Designing a minibinder for the transcriptional repressor NrdR

Target sequence: MRCAHCGERETRVVDSRDLDDSATIRRRRECSACATRFTTYERVEAARLVIVKRDGGRQEFDREKLASGLRKALTRRPVAEDAAEKAADEIETELRSQGTTEVDSSRVGALAMAKLRELDQIAYIRFASVYQSFDDLEALKREVDSLYAERGDDSVEADHRPTVGKAGKSGKAGRAGKTGR

Starting binder sequence: EYSSEYSRYEIEDGTISILNLTFKDEDGRTVWLTIILELDKDGNFRLGYIERDEDGNVLNLYETSDDEFVKYFVQ

The two are predicted to dock like this:
Amino acid sequence: MRCAHCGERETRVVDSRDLDDSATIRRRRECSACATRFTTYERVEAARLVIVKRDGGRQEFDREKLASGLRKALTRRPVAEDAAEKAADEIETELRSQGTTEVDSSRVGALAMAKLRELDQIAYIRFASVYQSFDDLEALKREVDSLYAERGDDSVEADHRPTVGKAGKSGKAGRAGKTGR
Amino acid sequence: EYSSEYSRYEIEDGTISILNLTFKDEDGRTVWLTIILELDKDGNFRLGYIERDEDGNVLNLYETSDDEFVKYFVQ
């Protein structure tokens, strides 16, 4: 650590104190050249975590942006007031525990969906629509249909109507030729 | 009781897709959820939800086109 007064590289620690529940170390330092004493603070720097998006774009992981998306999915849902923040913390912890510096955005989305599935089914569906379907609502339909079939919910059978989406096999141009919708 | 219905419409400037869901929440209440996706020819999109109770009252109206999560993690 360079001296704050003369820029000498030879400085030494003469005292150290733990602060903030041992999250910060305050160090008193002395310059070997000019004897000036100065104080430095040491904190753990969180490792960079980069999100690799579908288009190859890269963004530094931002916990608050993740929490914001979870909060929107949980709007007016009967969950704890801090549910979104708690889930974002747990997701960040899991992502950082793997020792990698880069994570696909798909993994962040999958972890978010898993948390919301545990917290609130409607929030899960809202989030899944954003994450999986902003270009393919038919894929979302298949996932939710599968979810309700897996839970033993008989709503699909009790509907008694064929779903319009199944008849046609959707495609951008194929509605008139494929769905009978 | 669960049901789903998907519809897709080609329009001059792109597509409109609609997904209607009816299901029971964890409290046993019926939820009606309508998801609408507008996708234009340039790849821009708007997605919204309308959530209704058993009487058809709108409980929530939501649009994700300016959502920070979508900008940050999805696109």
């Amino acid at each position: 650590m360079r001296c704050a007064h003369c820029g000498e590289r030879e400085t030494r620690v003469v005292d150290s104190r733990d602060l903030d529940d041992s999250a910060t170390i305050r160090r008193r330092r002395e310059c070997s050249a000019c004897a000036t004493r100065f104080t430095t603070y040491e904190r753990v720097e969180a490792a960079r975590l980069v999100i690799v998006k579908r288009d190859g774009g890269r963004q530094e992981f931002d916990r608050e942006k993740l929490a914001s998306g979870l909060r929107k999915a949980l709007t007016r849902r009967p969950v704890a007031e801090d549910a979104a923040e708690k889930a974002a913390d747990e997701i960040e912890t899991e992502l950082r525990s793997q020792g990698t510096t880069e994570v696909d955005s798909s993994r962040v989305g999958a972890l978010a969906m898993a948390k919301l599935r545990e917290l609130d089914q409607i929030a899960y569906i809202r989030f899944a629509s954003v994450y999986q379907s902003f270009d393919d609502l038919e894929a979302l339909k298949r996932e939710v249909d599968s979810l309700y079939a897996e839970r033993g919910d008989d709503s699909v059978e009790a509907d008694h109507r064929p779903t319009v989406g199944k008849a046609g096999k959707s495609g951008k141009a194929g509605r008139a030729g494929k769905t009978g919708r | 009781e669960y049901s789903s219905e998907y519809s897709r419409y080609e329009i001059e400037d792109g597509t409109i897709s609609i997904l209607n869901l009816t299901f029971k929440d964890e409290d046993g209440r019926t939820v009606w959820l309508t998801i609408i996706l507008e996708l234009d020819k340039d790849g821009n999109f708007r997605l919204g939800y309308i959530e209704r109770d058993e009487d058809g009252n709108v409980l929530n109206l939501y649009e994700t086109s300016d959502d920070e999560f979508v900008k940050y993690f999805v696109q």

All structures and binding effects described here come from computation rather than measurement.

Binder L59, on the fifth strand, only grazes target R76. What happens with L to D at position 59?

Prediction: The mutant ranks about the same, so the starting design remains the current lead. D59 forms salt bridges with target R76 and R126, but the pose shifts and binder F73 loses its backbone hydrogen bond to target S105. Gains and losses may cancel.

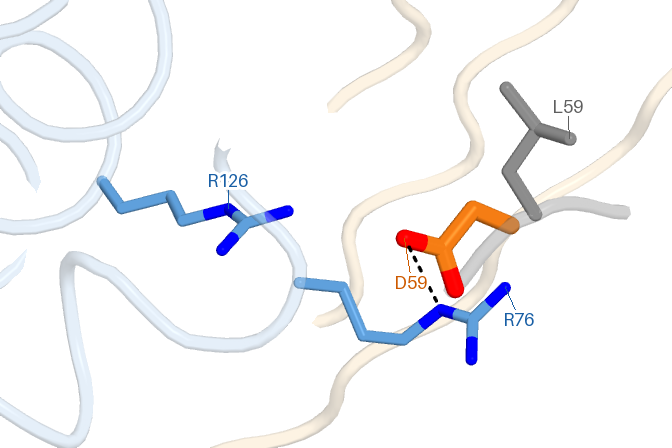
L to D at position 59 near target R76 and R126, with the old side chain gray, the new one orange and target residues blue. Dashes in these pictures mark polar contacts in a single prediction; the discussion ignores those that don't recur across predictions.

On the binder's first strand, S4 hydrogen bonds to target K141 and D145, while loop residue D67 pairs with target K72. How do S to E at position 4 and D to E at position 67 fare together?

Prediction: Predicted binding is greatly reduced, and no reliable pose emerges. Glutamate at position 4 might repel target D145, but either mutation could be responsible.

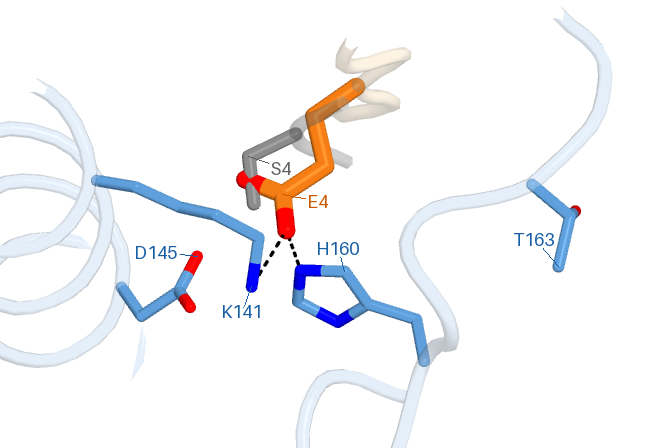
S to E at position 4, with target K141 and D145.

Near S4, L19 on the binder's second strand rests against target L137, L140 and K141. What follows from S to N at position 4 with L to E at position 19?

Prediction: This mutant ranks far worse and cannot be placed on the target with confidence. A charge among leucines is a plausible cause, though this pair cannot separate it from the change to S4.

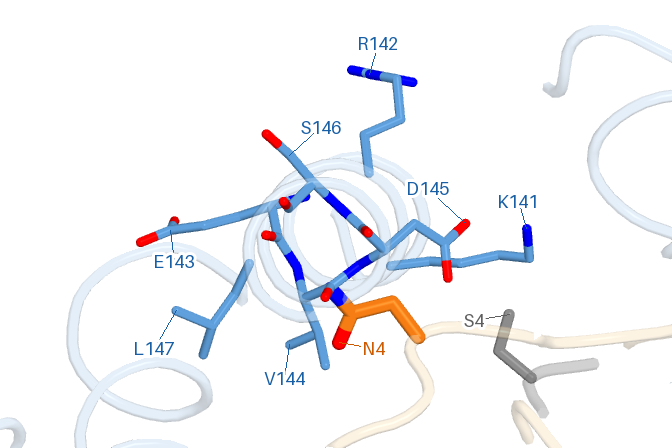
S to N at position 4, overlaid on the lead's pose near target K141, V144 and D145.

Y49, on the binder's fourth strand, lies against target R126 and S129, hydrogen bonding to the backbone of the first and to the serine. What if Y to F at position 49 joins L to D at position 59, the residue that skims target R76?

Prediction: The pair is predicted to strengthen binding and becomes the current lead. In a shifted pose, F49 gives up the hydrogen bonds but reaches target V130, while D59 pairs with target R76. Since D59 alone made no difference, F49 probably matters, by itself or in combination. Nonpolar contact may be worth more here than the hydroxyl.

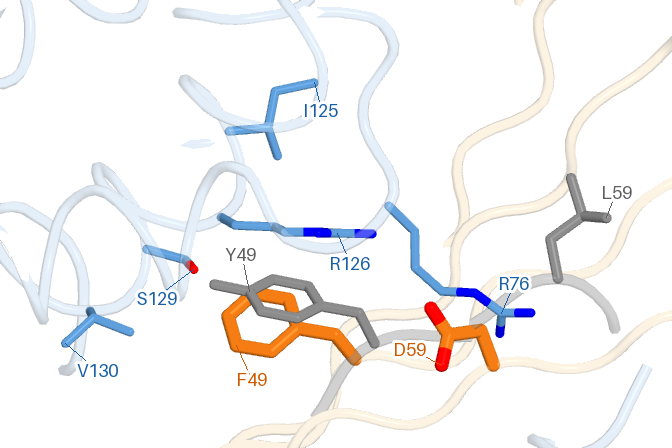
Y to F at position 49 and L to D at position 59, with target R76, R126, S129 and V130.

Binder F49 now covers target R126, S129 and V130, and F73, in the binder's helix, nestles against target L66 and V108. What is the effect of F to K at position 49 with F to W at position 73?

Prediction: The predicted effect is negative. The pose moves, and K49 hydrogen bonds much as tyrosine did but loses the ring's packing. W73 adds target Y131. A positive charge beside target R126 or excess bulk at position 73 could each be costly.

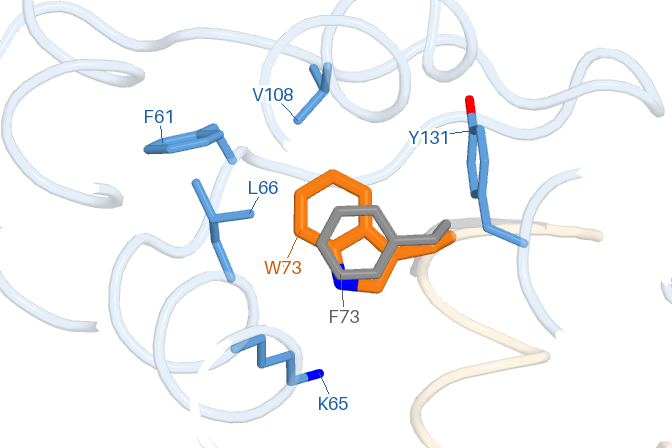
F to W at position 73, with target F61, L66, V108 and Y131.

Binder S7, on the first strand, has no lasting target contact. Y72, in the helix, touches target Q59, D62 and K65 and hydrogen bonds to the D62 backbone. Where do S to Y at position 7 and Y to F at position 72 leave the design?

Prediction: Predicted binding is essentially unchanged, and the lead stays. Y7 meets target P162, while F72 loses the hydrogen bond and picks up target F61. The effects may be small or may offset each other.

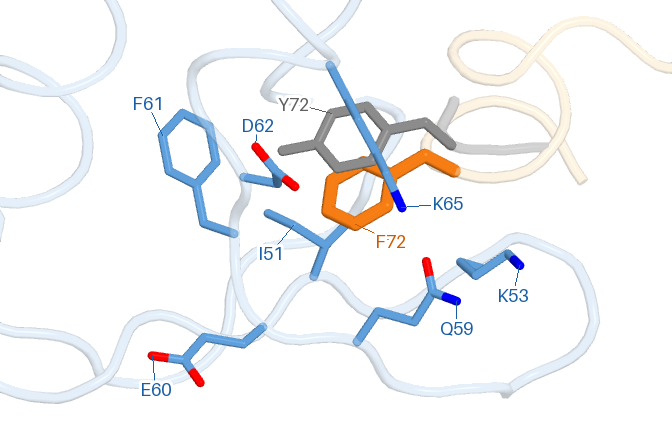
Y to F at position 72, with target Q59, F61, D62 and K65.

In the current lead, binder L19 sits against target L140 and K141. What does L to E at position 19 do alone?

Prediction: It is predicted to weaken binding severely, leaving no dependable pose. Even with target K141 nearby, burying a carboxylate against leucine is probably too costly. This mutation could also account for the earlier drop when it accompanied N4.

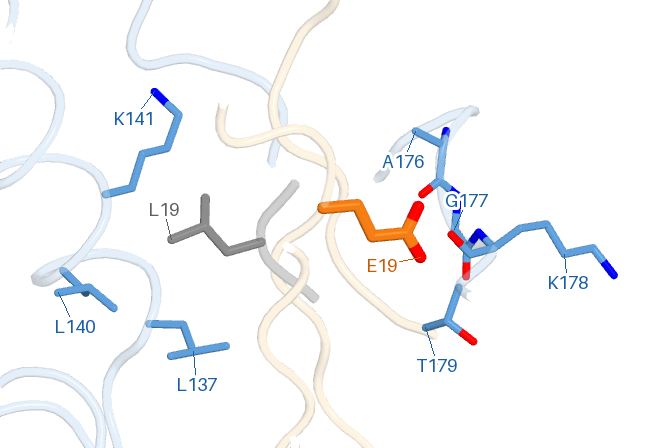
L to E at position 19, overlaid on the lead's pose near target L137, L140 and K141.

Binder F69, in the helix, contacts target G69 and F127, while F49 lies over target R126, S129 and V130. How does F to L at position 49 with F to Y at position 69 compare?

Prediction: The mutant ranks worse. Y69 adds target V130, but L49 retains only R126, and the shifted pose breaks the salt bridge from binder E51 to target R77. Leucine may cover too little surface, although the tyrosine could share the blame.

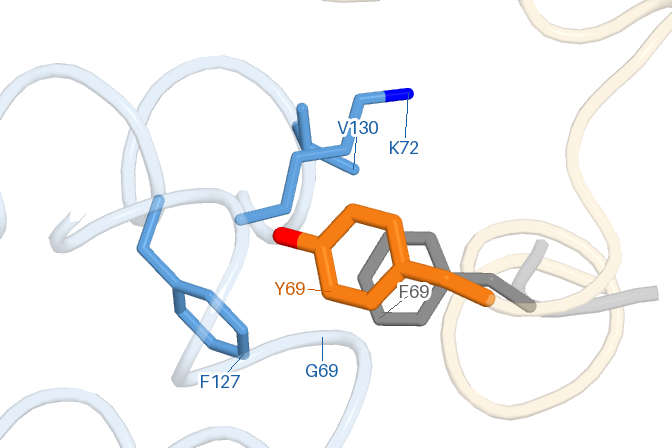
F to Y at position 69, with target G69, F127 and V130.

S17, on the binder's second strand, touches target L137, and N60, on the fifth, makes no consistent contact. What comes of S to Q at position 17 with N to V at position 60?

Prediction: Predicted binding is improved, and both mutations enter the current lead. Q17 hydrogen bonds to the backbone of target D135 and L137, and the backbone of V60 bonds to target R76. Valine favors strands and may steady this one, but the pair does not reveal which mutation helps.

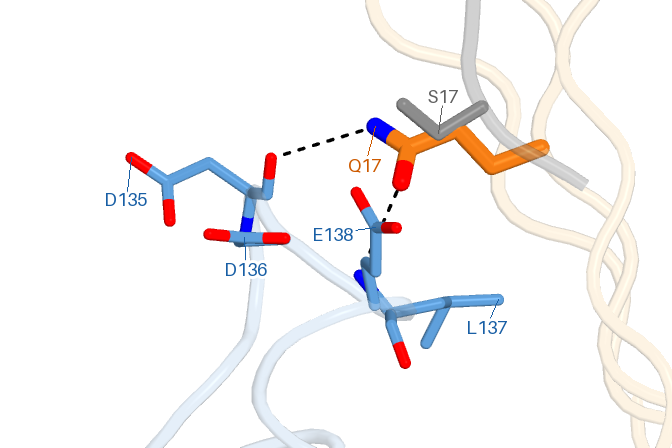
S to Q at position 17, with target D135 and L137.

Binder Y6, on the first strand, leans on target L137, E138 and K141. What about Y to F at position 6?

Prediction: The ranking holds about level, so the lead keeps Y6. F6 touches the same residues, suggesting that the ring provides the contact and the hydroxyl adds little.

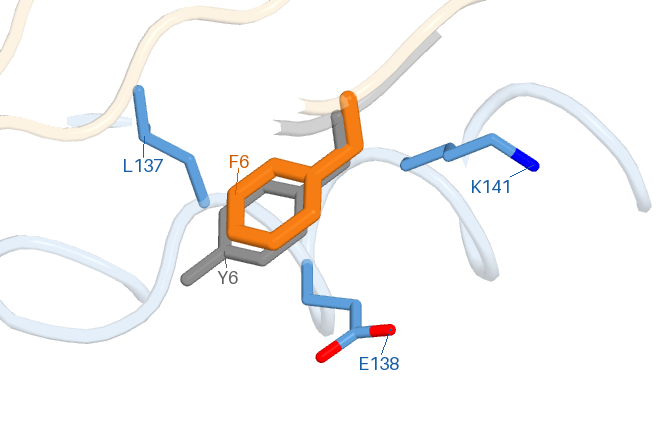
Y to F at position 6, with target L137, E138 and K141.

Binder F73 occupies a pocket lined by target I51, K65, L66 and V108. How does the design respond to F to Q at position 73?

Prediction: The mutation is predicted to weaken binding. The pose shifts, Q73 contacts target F127 instead, and binder K71 loses its backbone hydrogen bond to target K53. A polar amide is probably a poor filling for this largely oily pocket.

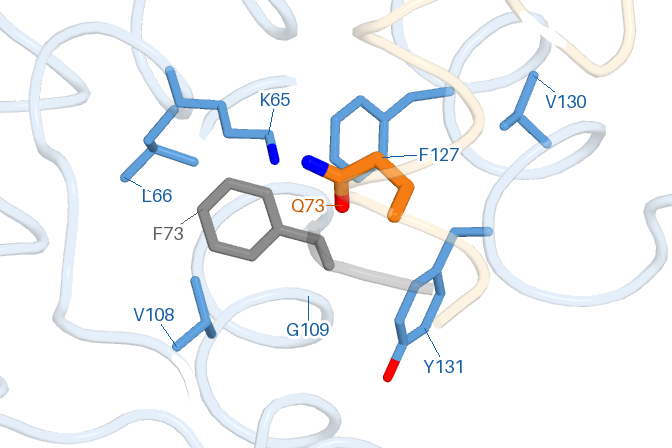
F to Q at position 73, with target L66, V108 and F127.

The binder's terminal E1 has no stable contact, while Q17 touches target L137 and bonds to the backbone there and at D135. What results from E to S at position 1 with Q to W at position 17?

Prediction: The predicted effect is strongly negative. S1 merely brushes target D154. W17 lies against target D136 and L137 without the hydrogen bonds, and binder L37 and L39 lose contacts around target F134 and D135. The large ring may pry these surfaces apart, though it is not tested alone.

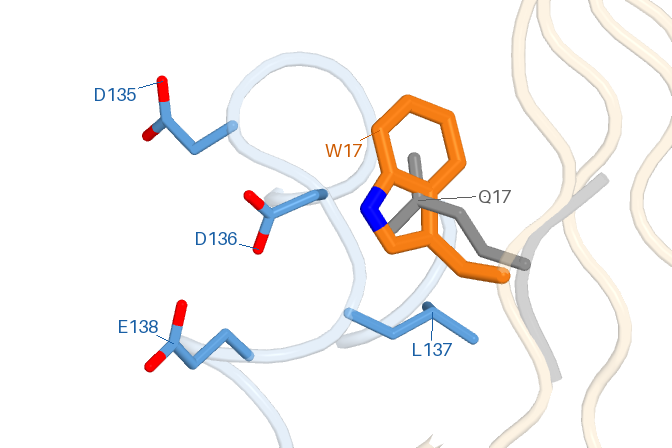
Q to W at position 17, with target D135, D136 and L137.

Back at binder F73, among target I51, K65, L66 and V108, what does F to N at position 73 bring?

Prediction: Predicted binding is reduced. N73 scarcely reaches target S105, V108 and Y131, the pose changes, and binder Y72 loses a hydrogen bond to the target E60 backbone. As with glutamine, the likely cost is lost nonpolar packing.

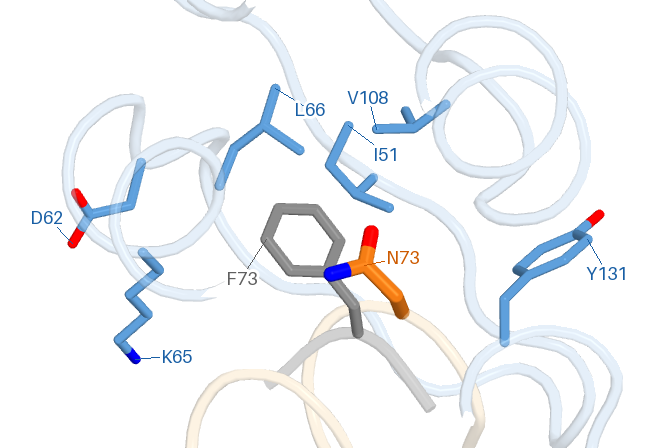
F to N at position 73, with target I51, L66, V108 and Y131.

E63, on the binder's fifth strand, lies against target K72 and V130. What happens with E to W at position 63?

Prediction: The mutant ranks better and takes over as the current lead. W63 keeps those neighbors and spreads onto target G69 and A73. Such small residues leave room on a helix face, which the broad ring probably fills better than glutamate.

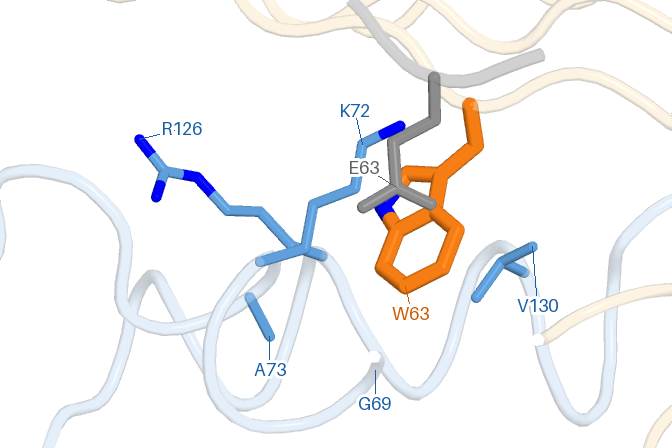
E to W at position 63, with target G69, K72, A73 and V130.

Binder Q17 contacts target L137 and bonds to the backbone of D135 and L137. What does Q to S at position 17, restoring the original residue, do?

Prediction: Predicted binding stays much the same, and the lead retains Q17. S17 still touches target L137 but lacks the hydrogen bonds, so these appear dispensable. That points to V60 as the source of the earlier gain, although W63 has since changed the background.

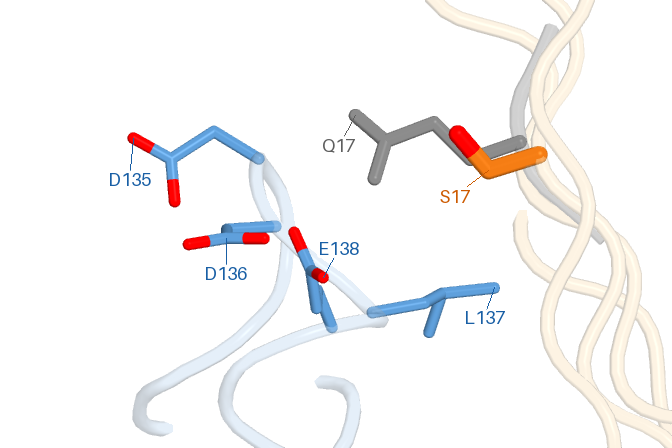
Q to S at position 17, with target D135 and L137.

The best design overall carries Q17, F49, D59, V60 and W63. It ranks far better than the start, and its interface is predicted with confidence.

Final binder sequence: EYSSEYSRYEIEDGTIQILNLTFKDEDGRTVWLTIILELDKDGNFRLGFIERDEDGNVDVLYWTSDDEFVKYFVQ

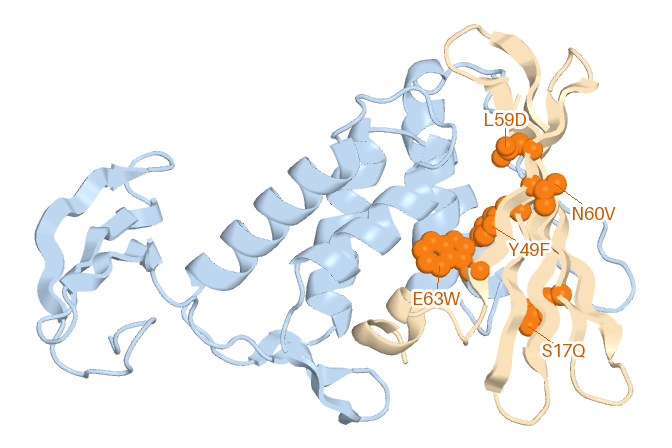
The final complex, with the target pale blue, the binder pale orange and side chains that differ from the start as orange spheres.

The predictions favor nonpolar side chains at the main anchors: leucine at binder position 19 against target L137 and L140, phenylalanine at 73 among target I51, L66 and V108, and tryptophan at 63 over target G69, A73 and V130. With less certainty, they favor phenylalanine at binder position 49 beside target R126, and valine at 60 alongside aspartate at 59 near target R76. Binder position 6 accepts tyrosine or phenylalanine, and 17 accepts serine or glutamine.

They argue against glutamate at binder position 19 and polar amides at 73. Replacing binder S4, putting lysine or leucine at 49, and placing tryptophan at 17 or 73 also warrant caution, though each is seen only in paired mutations. In these models, an added salt bridge or hydrogen bond does not by itself ensure a gain, and well-fitted nonpolar packing is the better guide.